# Side-chain choices in a minibinder against ClpS

A valine on a surface loop, flanked by a proline and an asparagine, offers a small hydrophobic knob on ClpS, the ATP-dependent Clp protease adapter protein from Actinomycetota. Beside it lies a helix bearing aromatic and basic side chains. This run ranked variants of a 94-residue minibinder against that surface.

Target sequence: MLERKTDEAIDKPWVTVVWDDPVNLMSYVTFVLRKLFGYSTDKAKELMMQVHTEGKAVVSTGDRDKVEGDVRKLHAAGLWATMQRDS

Starting binder: SENLSPEERRREGRAFLRERVRDLKRGFRDVMEEIKEEGGDPRAFFEAEFTPAREKLLRYLAREYSELPQAVADRALDELREELKEFVEELEAQ

Folding the sequences together gives this model.
């Protein structure tokens, strides 16, 4: 194994960002992340703590349509979420 | 919202409060149902988590929606507490 080639274009995917919210229960955020994105409890708690301590966390990435759908699901669950291009 | 009259700011504060109370109700119910399904104690969760959640929302409203009388928020949260107590009783009866 003399060479590795990562010549795929680095897609600048869209990201879904969940923001800290003055009323979010930390346990509810964990619950939503598990149900919507299939995260393990440990990973969902990690992301929830990042939201709590850093004000936001990236919770999903993908093409524009996927991330738009993720944001809509998060809004329906009552969480503050936005999307942005990852650059 | 930056040119709102005091009355319009109170109306915005009431709308925010109603939406946040609805969100809190959903969040508590969903988590308590999951706890019950997993064999846990939803009452213990409710008793531990409601007061901190109430205090967090009241602090935010006092800071960001100061035109909203605190008594309005207190009453809405008292009503929410009663609704959630009834829900806990329903879960315990299952």
């Amino acid at each position: 194994m003399l060479e590795r080639k990562t010549d795929e274009a680095i897609d600048k995917p869209w990201v879904t960002v969940v923001w800290d919210d003055p009323v979010n229960l930390m346990s509810y955020v964990t619950f939503v992340l598990r149900k919507l994105f299939g995260y393990s409890t440990d990973k969902a708690k990690e992301l929830m703590m990042q939201v709590h301590t850093e004000g936001k966390a990236v919770v999903s990435t993908g093409d524009r349509d996927k991330v738009e759908g993720d944001v809509r699901k998060l809004h329906a669950a009552g969480l503050w979420a936005t999307m942005q291009r990852d650059s | 919202s930056e040119n709102l009259s005091p009355e319009e700011r109170r109306r915005e504060g009431r709308a925010f409060l109603r939406e946040r109370v609805r969100d809190l109700k959903r969040g508590f119910r969903d988590v308590m149902e999951e706890i019950k399904e997993e064999g846990g104690d939803p009452r213990a969760f409710f008793e531990a988590e409601f007061t901190p959640a109430r205090e967090k929302l009241l602090r935010y409203l006092a800071r960001e929606y100061s035109e909203l009388p605190q008594a309005v928020a207190d009453r809405a949260l008292d009503e929410l507490r009663e609704e959630l107590k009834e829900f806990v009783e329903e879960l315990e009866a299952q």

The structures and outcomes are all computational: prediction, not an assay, decided each verdict.

At the start, the binder's first helix reached from that valine, target V23, across target Y28 and F31 to target R34 and K35. Its second helix met target D21, P22, V23 and S27. All mutations below are in the binder, and each was made in the parent sequence, meaning the best design up to that round.

## Round 1: E34W

Binder E34, in the first helix, lay against target F31 and formed salt bridges with target R34 and K35. E34W rendered the binder less sticky in the prediction and was dropped. Tryptophan touched the same residues but could not pair with their charges. Binder R26 also lost target A77, and binder F45 lost target S27, suggesting that the bulky ring shifted the binder.

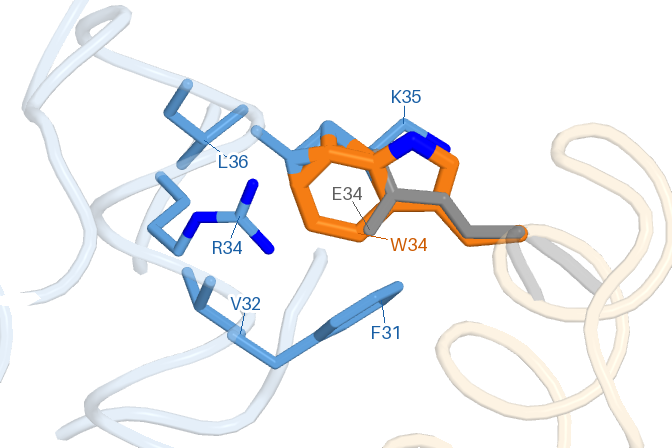
E34W near target F31, R34 and K35, with the old binder laid onto the new pose, the old side chain gray, the new one orange and target residues blue. Throughout, dashed lines are the polar contacts of just the one model drawn; a bond that most other predictions lack is treated as absent in the text.

## Round 2: R26A

Binder R26, in the first helix, hydrogen-bonded to the backbone of target A76 and A77 and rested against the latter. R26A was a large predicted regression from the parent sequence. The variant could not be placed reliably, plausibly because alanine has neither the reach nor the donors for those bonds.

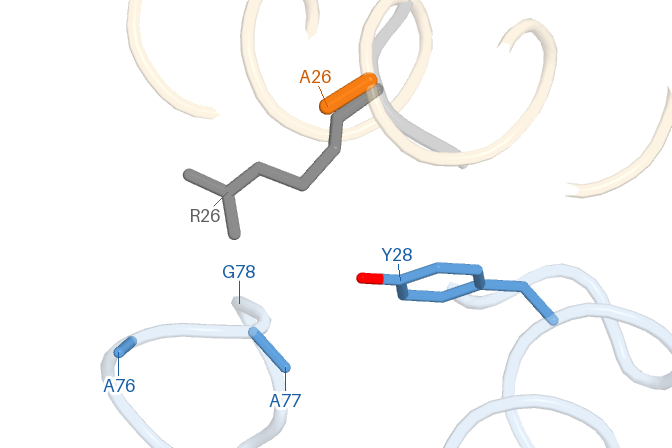
R26A laid onto the earlier pose, near target Y28, A76 and A77.

## Round 3: F45L+K56E

In the second helix, binder F45 touched target S27, while binder K56 lay against target P22 and hydrogen-bonded to the backbone of target D21. Predicted binding after F45L+K56E was reduced, and the docking was uncertain. Glutamate may be unwelcome near an acidic loop, but the two effects were not separated.

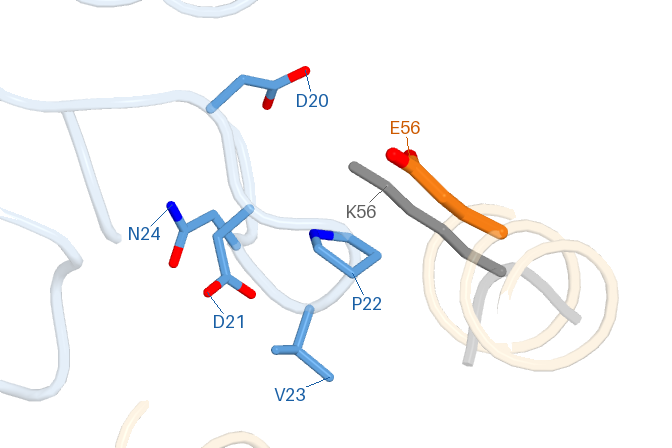
K56E beside target D20, D21 and P22.

## Round 4: K56M

Here binder K56, the partner of target D21 and P22, changed alone. All told, the K56M variant was predicted to bind far more weakly, and no dependable arrangement emerged. Methionine keeps a long chain but, like glutamate, lacks the amine, so the positive charge or hydrogen bond probably mattered.

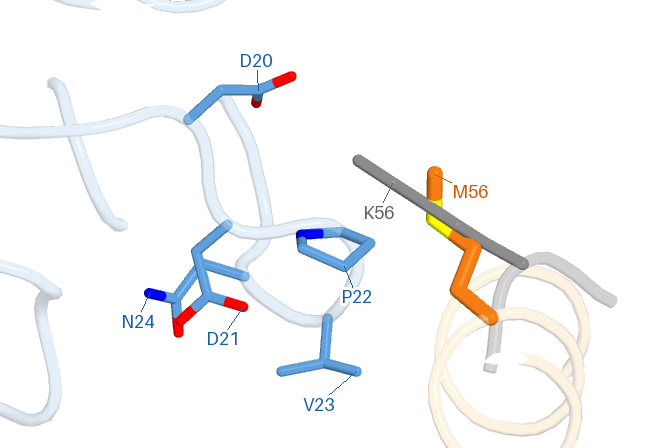
K56M beside target D20, D21 and P22.

## Round 5: L57Y

Binder L57, in the second helix, sat against target V23. L57Y made the modelled binder much less sticky. Its placement was unresolved, but a larger ring with a polar tip may fit poorly against this small hydrophobic side chain.

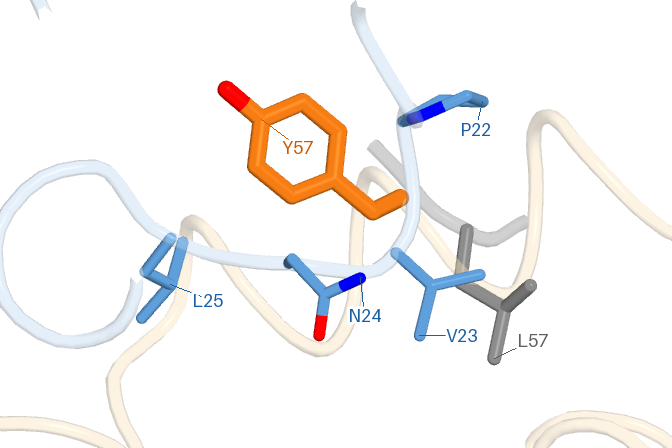
L57Y near target P22, V23, N24 and L25.

## Round 6: R26E

This mutation reversed the charge of binder R26, which bonded to the backbone of target A76 and A77. The computed result was a steep regression, with no trustworthy docking. Glutamate, like alanine, cannot donate side-chain hydrogen bonds to carbonyls, which could explain both results.

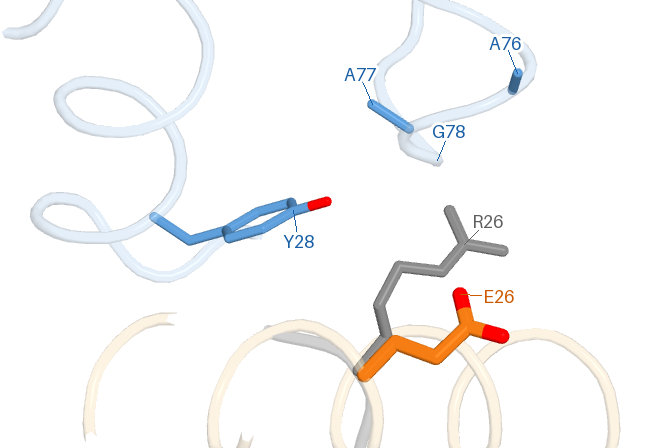
R26E laid onto the earlier pose, near target A76, A77 and G78.

## Round 7: V31A+E34Q

Binder V31, in the first helix, nestled against target S27 and Y28, and binder E34 met target F31, R34 and K35. Predicted binding after V31A+E34Q fell sharply, leaving the geometry unclear. Lost packing, lost charge or both could have been responsible.

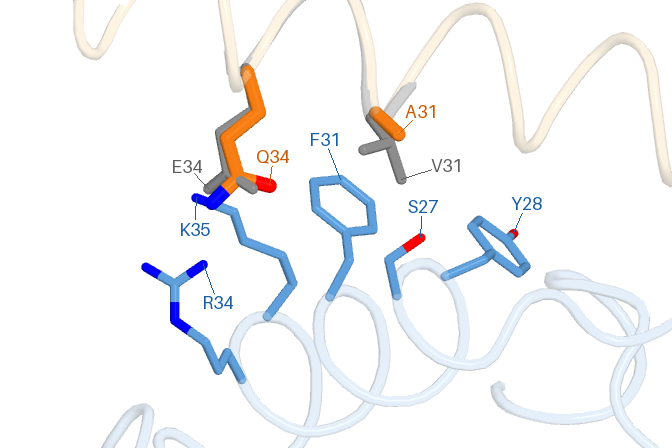
V31A+E34Q laid onto the earlier pose, near target S27, Y28, F31, R34 and K35.

## Round 8: V31I

V31I added one carbon to the side chain facing target S27 and Y28. Overall, the variant was expected to bind more weakly. It had no well-defined position on the target, so I can only infer that this spot left little spare room.

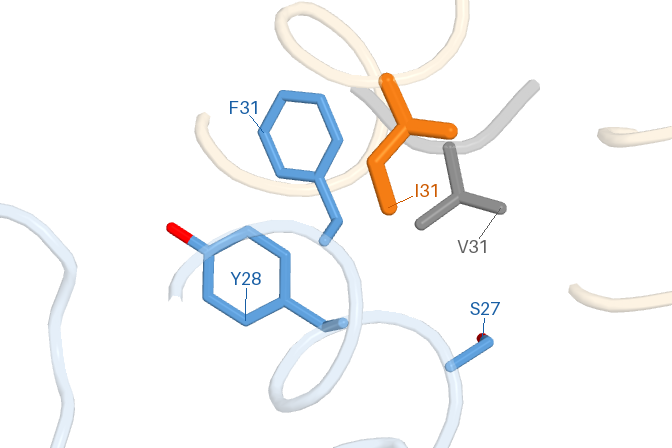
V31I beside target S27, Y28 and F31.

## Round 9: E34M

E34M put a flexible, neutral chain where glutamate had met target F31, R34 and K35. It left the binder about as sticky in the prediction, and the parent sequence stayed. Methionine kept contact with target F31, while binder E38 picked up a salt bridge with target R34, perhaps offsetting the lost charge pairing.

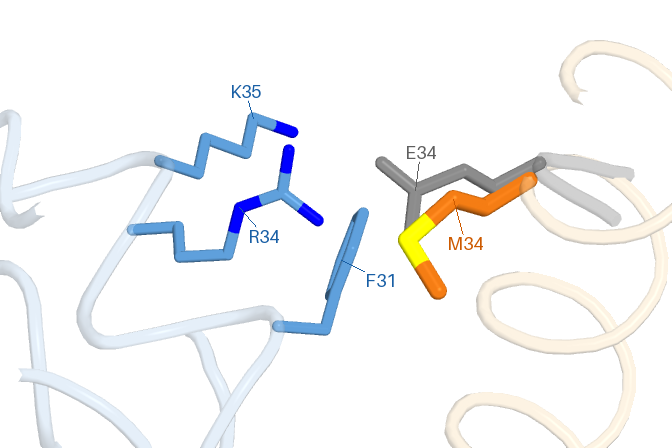
E34M beside target F31, R34 and K35.

## Round 10: L24W

Binder L24, in the first helix, leaned on target V23. L24W was a large step back in predicted binding, and the complex could not be modelled with confidence. As with L57Y, an aromatic ring may have crowded the target loop.

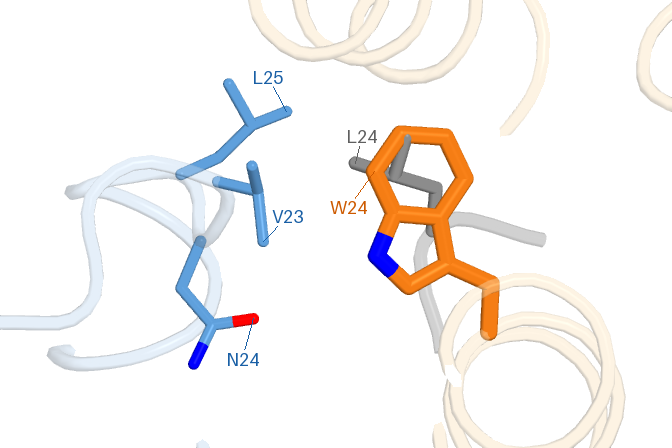
L24W beside target V23, N24 and L25.

## Round 11: E34V+Y60F

Binder E34 faced target F31, R34 and K35, while binder Y60, in the second helix, covered target P22. Computed binding after E34V+Y60F was greatly reduced, without a reliable structure. Valine is short and a poor helix former, but the missing tyrosine hydroxyl cannot be excluded as a cause.

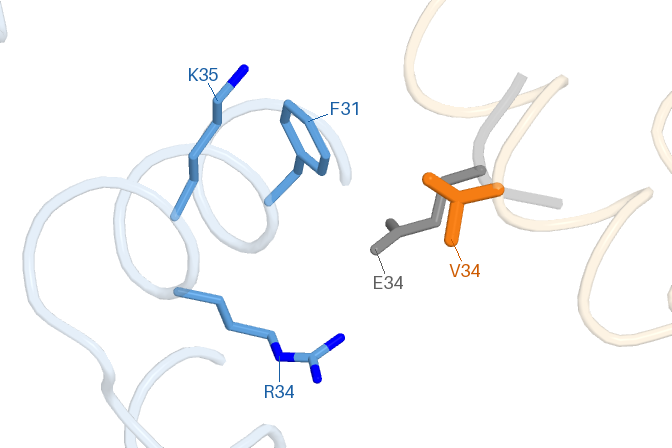
E34V beside target F31, R34 and K35.

## Round 12: D23Q

Binder D23, in the first helix, only grazed target G78. All told, the D23Q variant was predicted to bind far more strongly, and it became the parent sequence. Glutamine hydrogen-bonded to target N24 and the backbone of target A77, and lay against target N24 and G78. Binder L24 also gained contact with target L25. The longer, neutral amide probably bridged two parts of the target with donors that aspartate lacked.

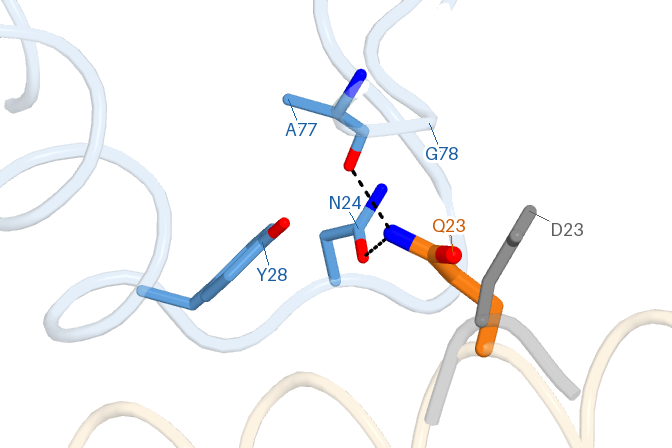
D23Q among target N24, Y28, A77 and G78.

## Round 13: R20I+E34F

Binder R20, in the first helix, formed a salt bridge with target D21 and touched target V23. Binder E34 now met target F31 and paired with target R34. R20I+E34F rendered the modelled binder far less sticky and was dropped. Its docking was indeterminate. An aromatic ring at binder position 34 may have hurt, as in round 1, though neither mutation was tested alone.

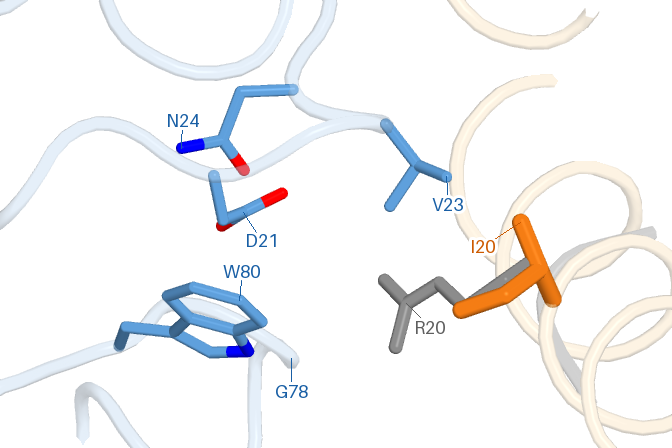
R20I near target D21, V23 and N24.

## Round 14: Y60L+S66P

Binder Y60 rested on target P22, while binder S66, in a loop, had no lasting contact with the target. Y60L+S66P was a predicted improvement, and both mutations were carried forward. Leucine still met target P22, proline made no consistent contact, and binder Q23 lost its packing against target N24. These contacts do not explain the gain, and neither mutation can take sole credit.

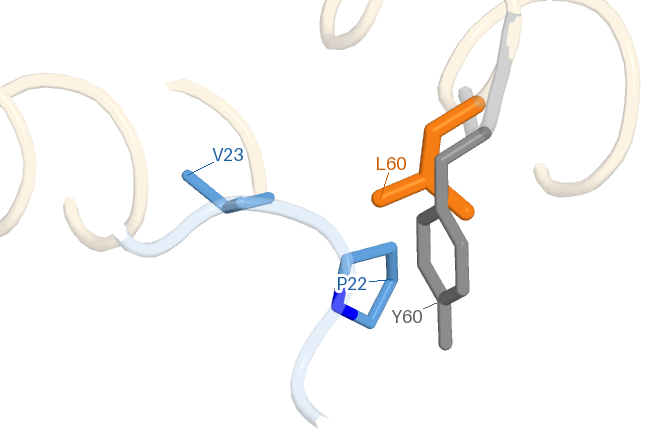
Y60L beside target P22 and V23.

## Round 15: Q23D+D30E

Binder Q23 linked target N24 and A77 and touched target G78, while binder D30, also in the first helix, lay against target Y28 and F31. Expected binding after Q23D+D30E dropped steeply. Binder E30 kept those aromatic contacts, but binder D23 merely brushed target N24. Given round 12, losing the glutamine was the likelier cause, although D30E was never isolated.

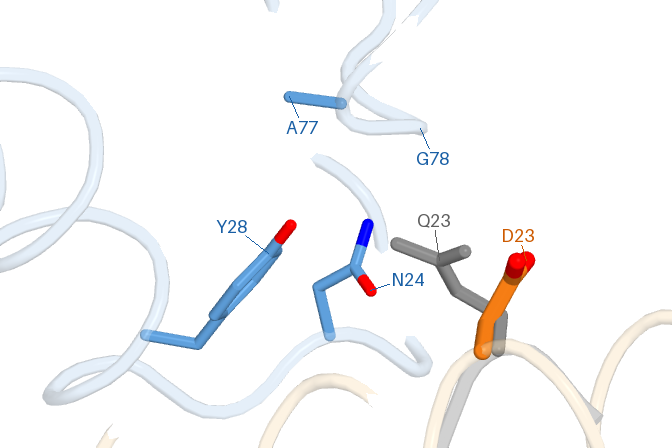
Q23D among target N24, Y28, A77 and G78.

## Round 16: F45Y

F45Y added a hydroxyl to the binder ring that touched target S27. On balance, the variant was predicted to bind more weakly. Tyrosine kept that contact and added a hydrogen bond to the serine, so the contacts alone do not account for the loss. Stripping water from the hydroxyl may have cost more than the bond returned.

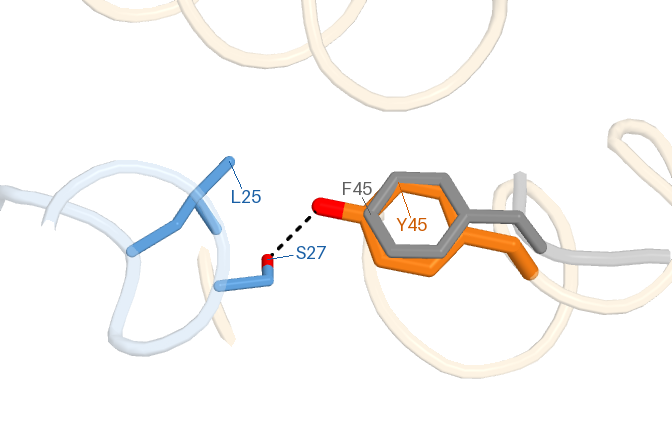
F45Y beside target L25 and S27.

## Round 17: R20A

R20A shortened the binder side chain that paired with target D21 and lay against target V23. It made the binder stickier in the prediction and was kept. Alanine gave up the salt bridge but still touched target V23. Binder Q23 gained packing against target V23 and N24, and binder V31 against target F31, suggesting that the smaller residue let the helix settle more snugly.

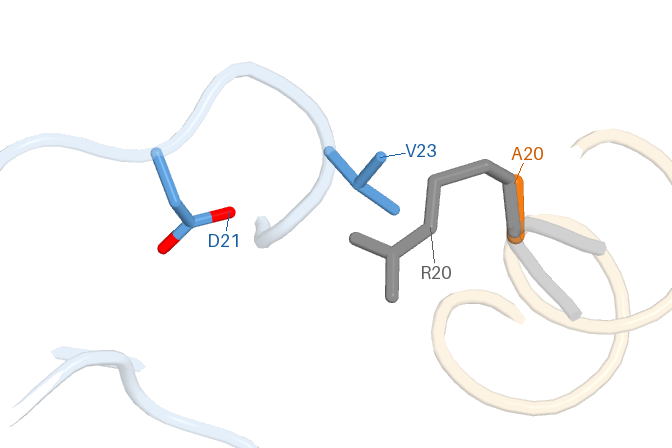
R20A beside target D21 and V23.

## The resulting design

The best design was R20A+D23Q+Y60L+S66P. It ranked far above the start, with a confidently predicted interface.

Final binder: SENLSPEERRREGRAFLREAVRQLKRGFRDVMEEIKEEGGDPRAFFEAEFTPAREKLLRLLAREYPELPQAVADRALDELREELKEFVEELEAQ

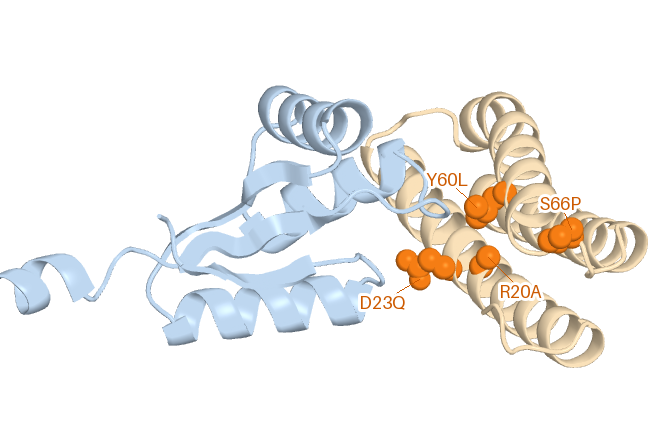
The whole final complex, with the target pale blue, the binder pale orange and side chains that differ from the start as orange spheres.

## What ClpS wants from a binder

The predictions favored long hydrogen-bond donors in the first helix: binder Q23 linking target N24 to the backbone of target A77, and binder R26 reaching the backbone of target A76 and A77. In the final model, that arginine also bonded to target Y28. Acidic residues fared poorly at both positions.

Around target P22, V23 and L25, the predictions favored modest hydrophobic side chains, namely binder A20, L24 and L60, although the last arrived together with P66. Binder F28 also met target L25 but was never varied. Binder K56 and L57 were best left alone when tested, even though the final model showed the lysine touching only target P22 and the leucine outside the interface.

Along the target helix, the preferred binder residues were V31 and F45, with D30 lying against the target's aromatic rings. Binder position 34 accepted glutamate or methionine, the latter with binder E38 taking over a salt bridge. The main thing to avoid was added bulk at existing contacts: tryptophan at binder position 24 or 34, tyrosine at 45 or 57, and even isoleucine at 31 all weakened predicted binding.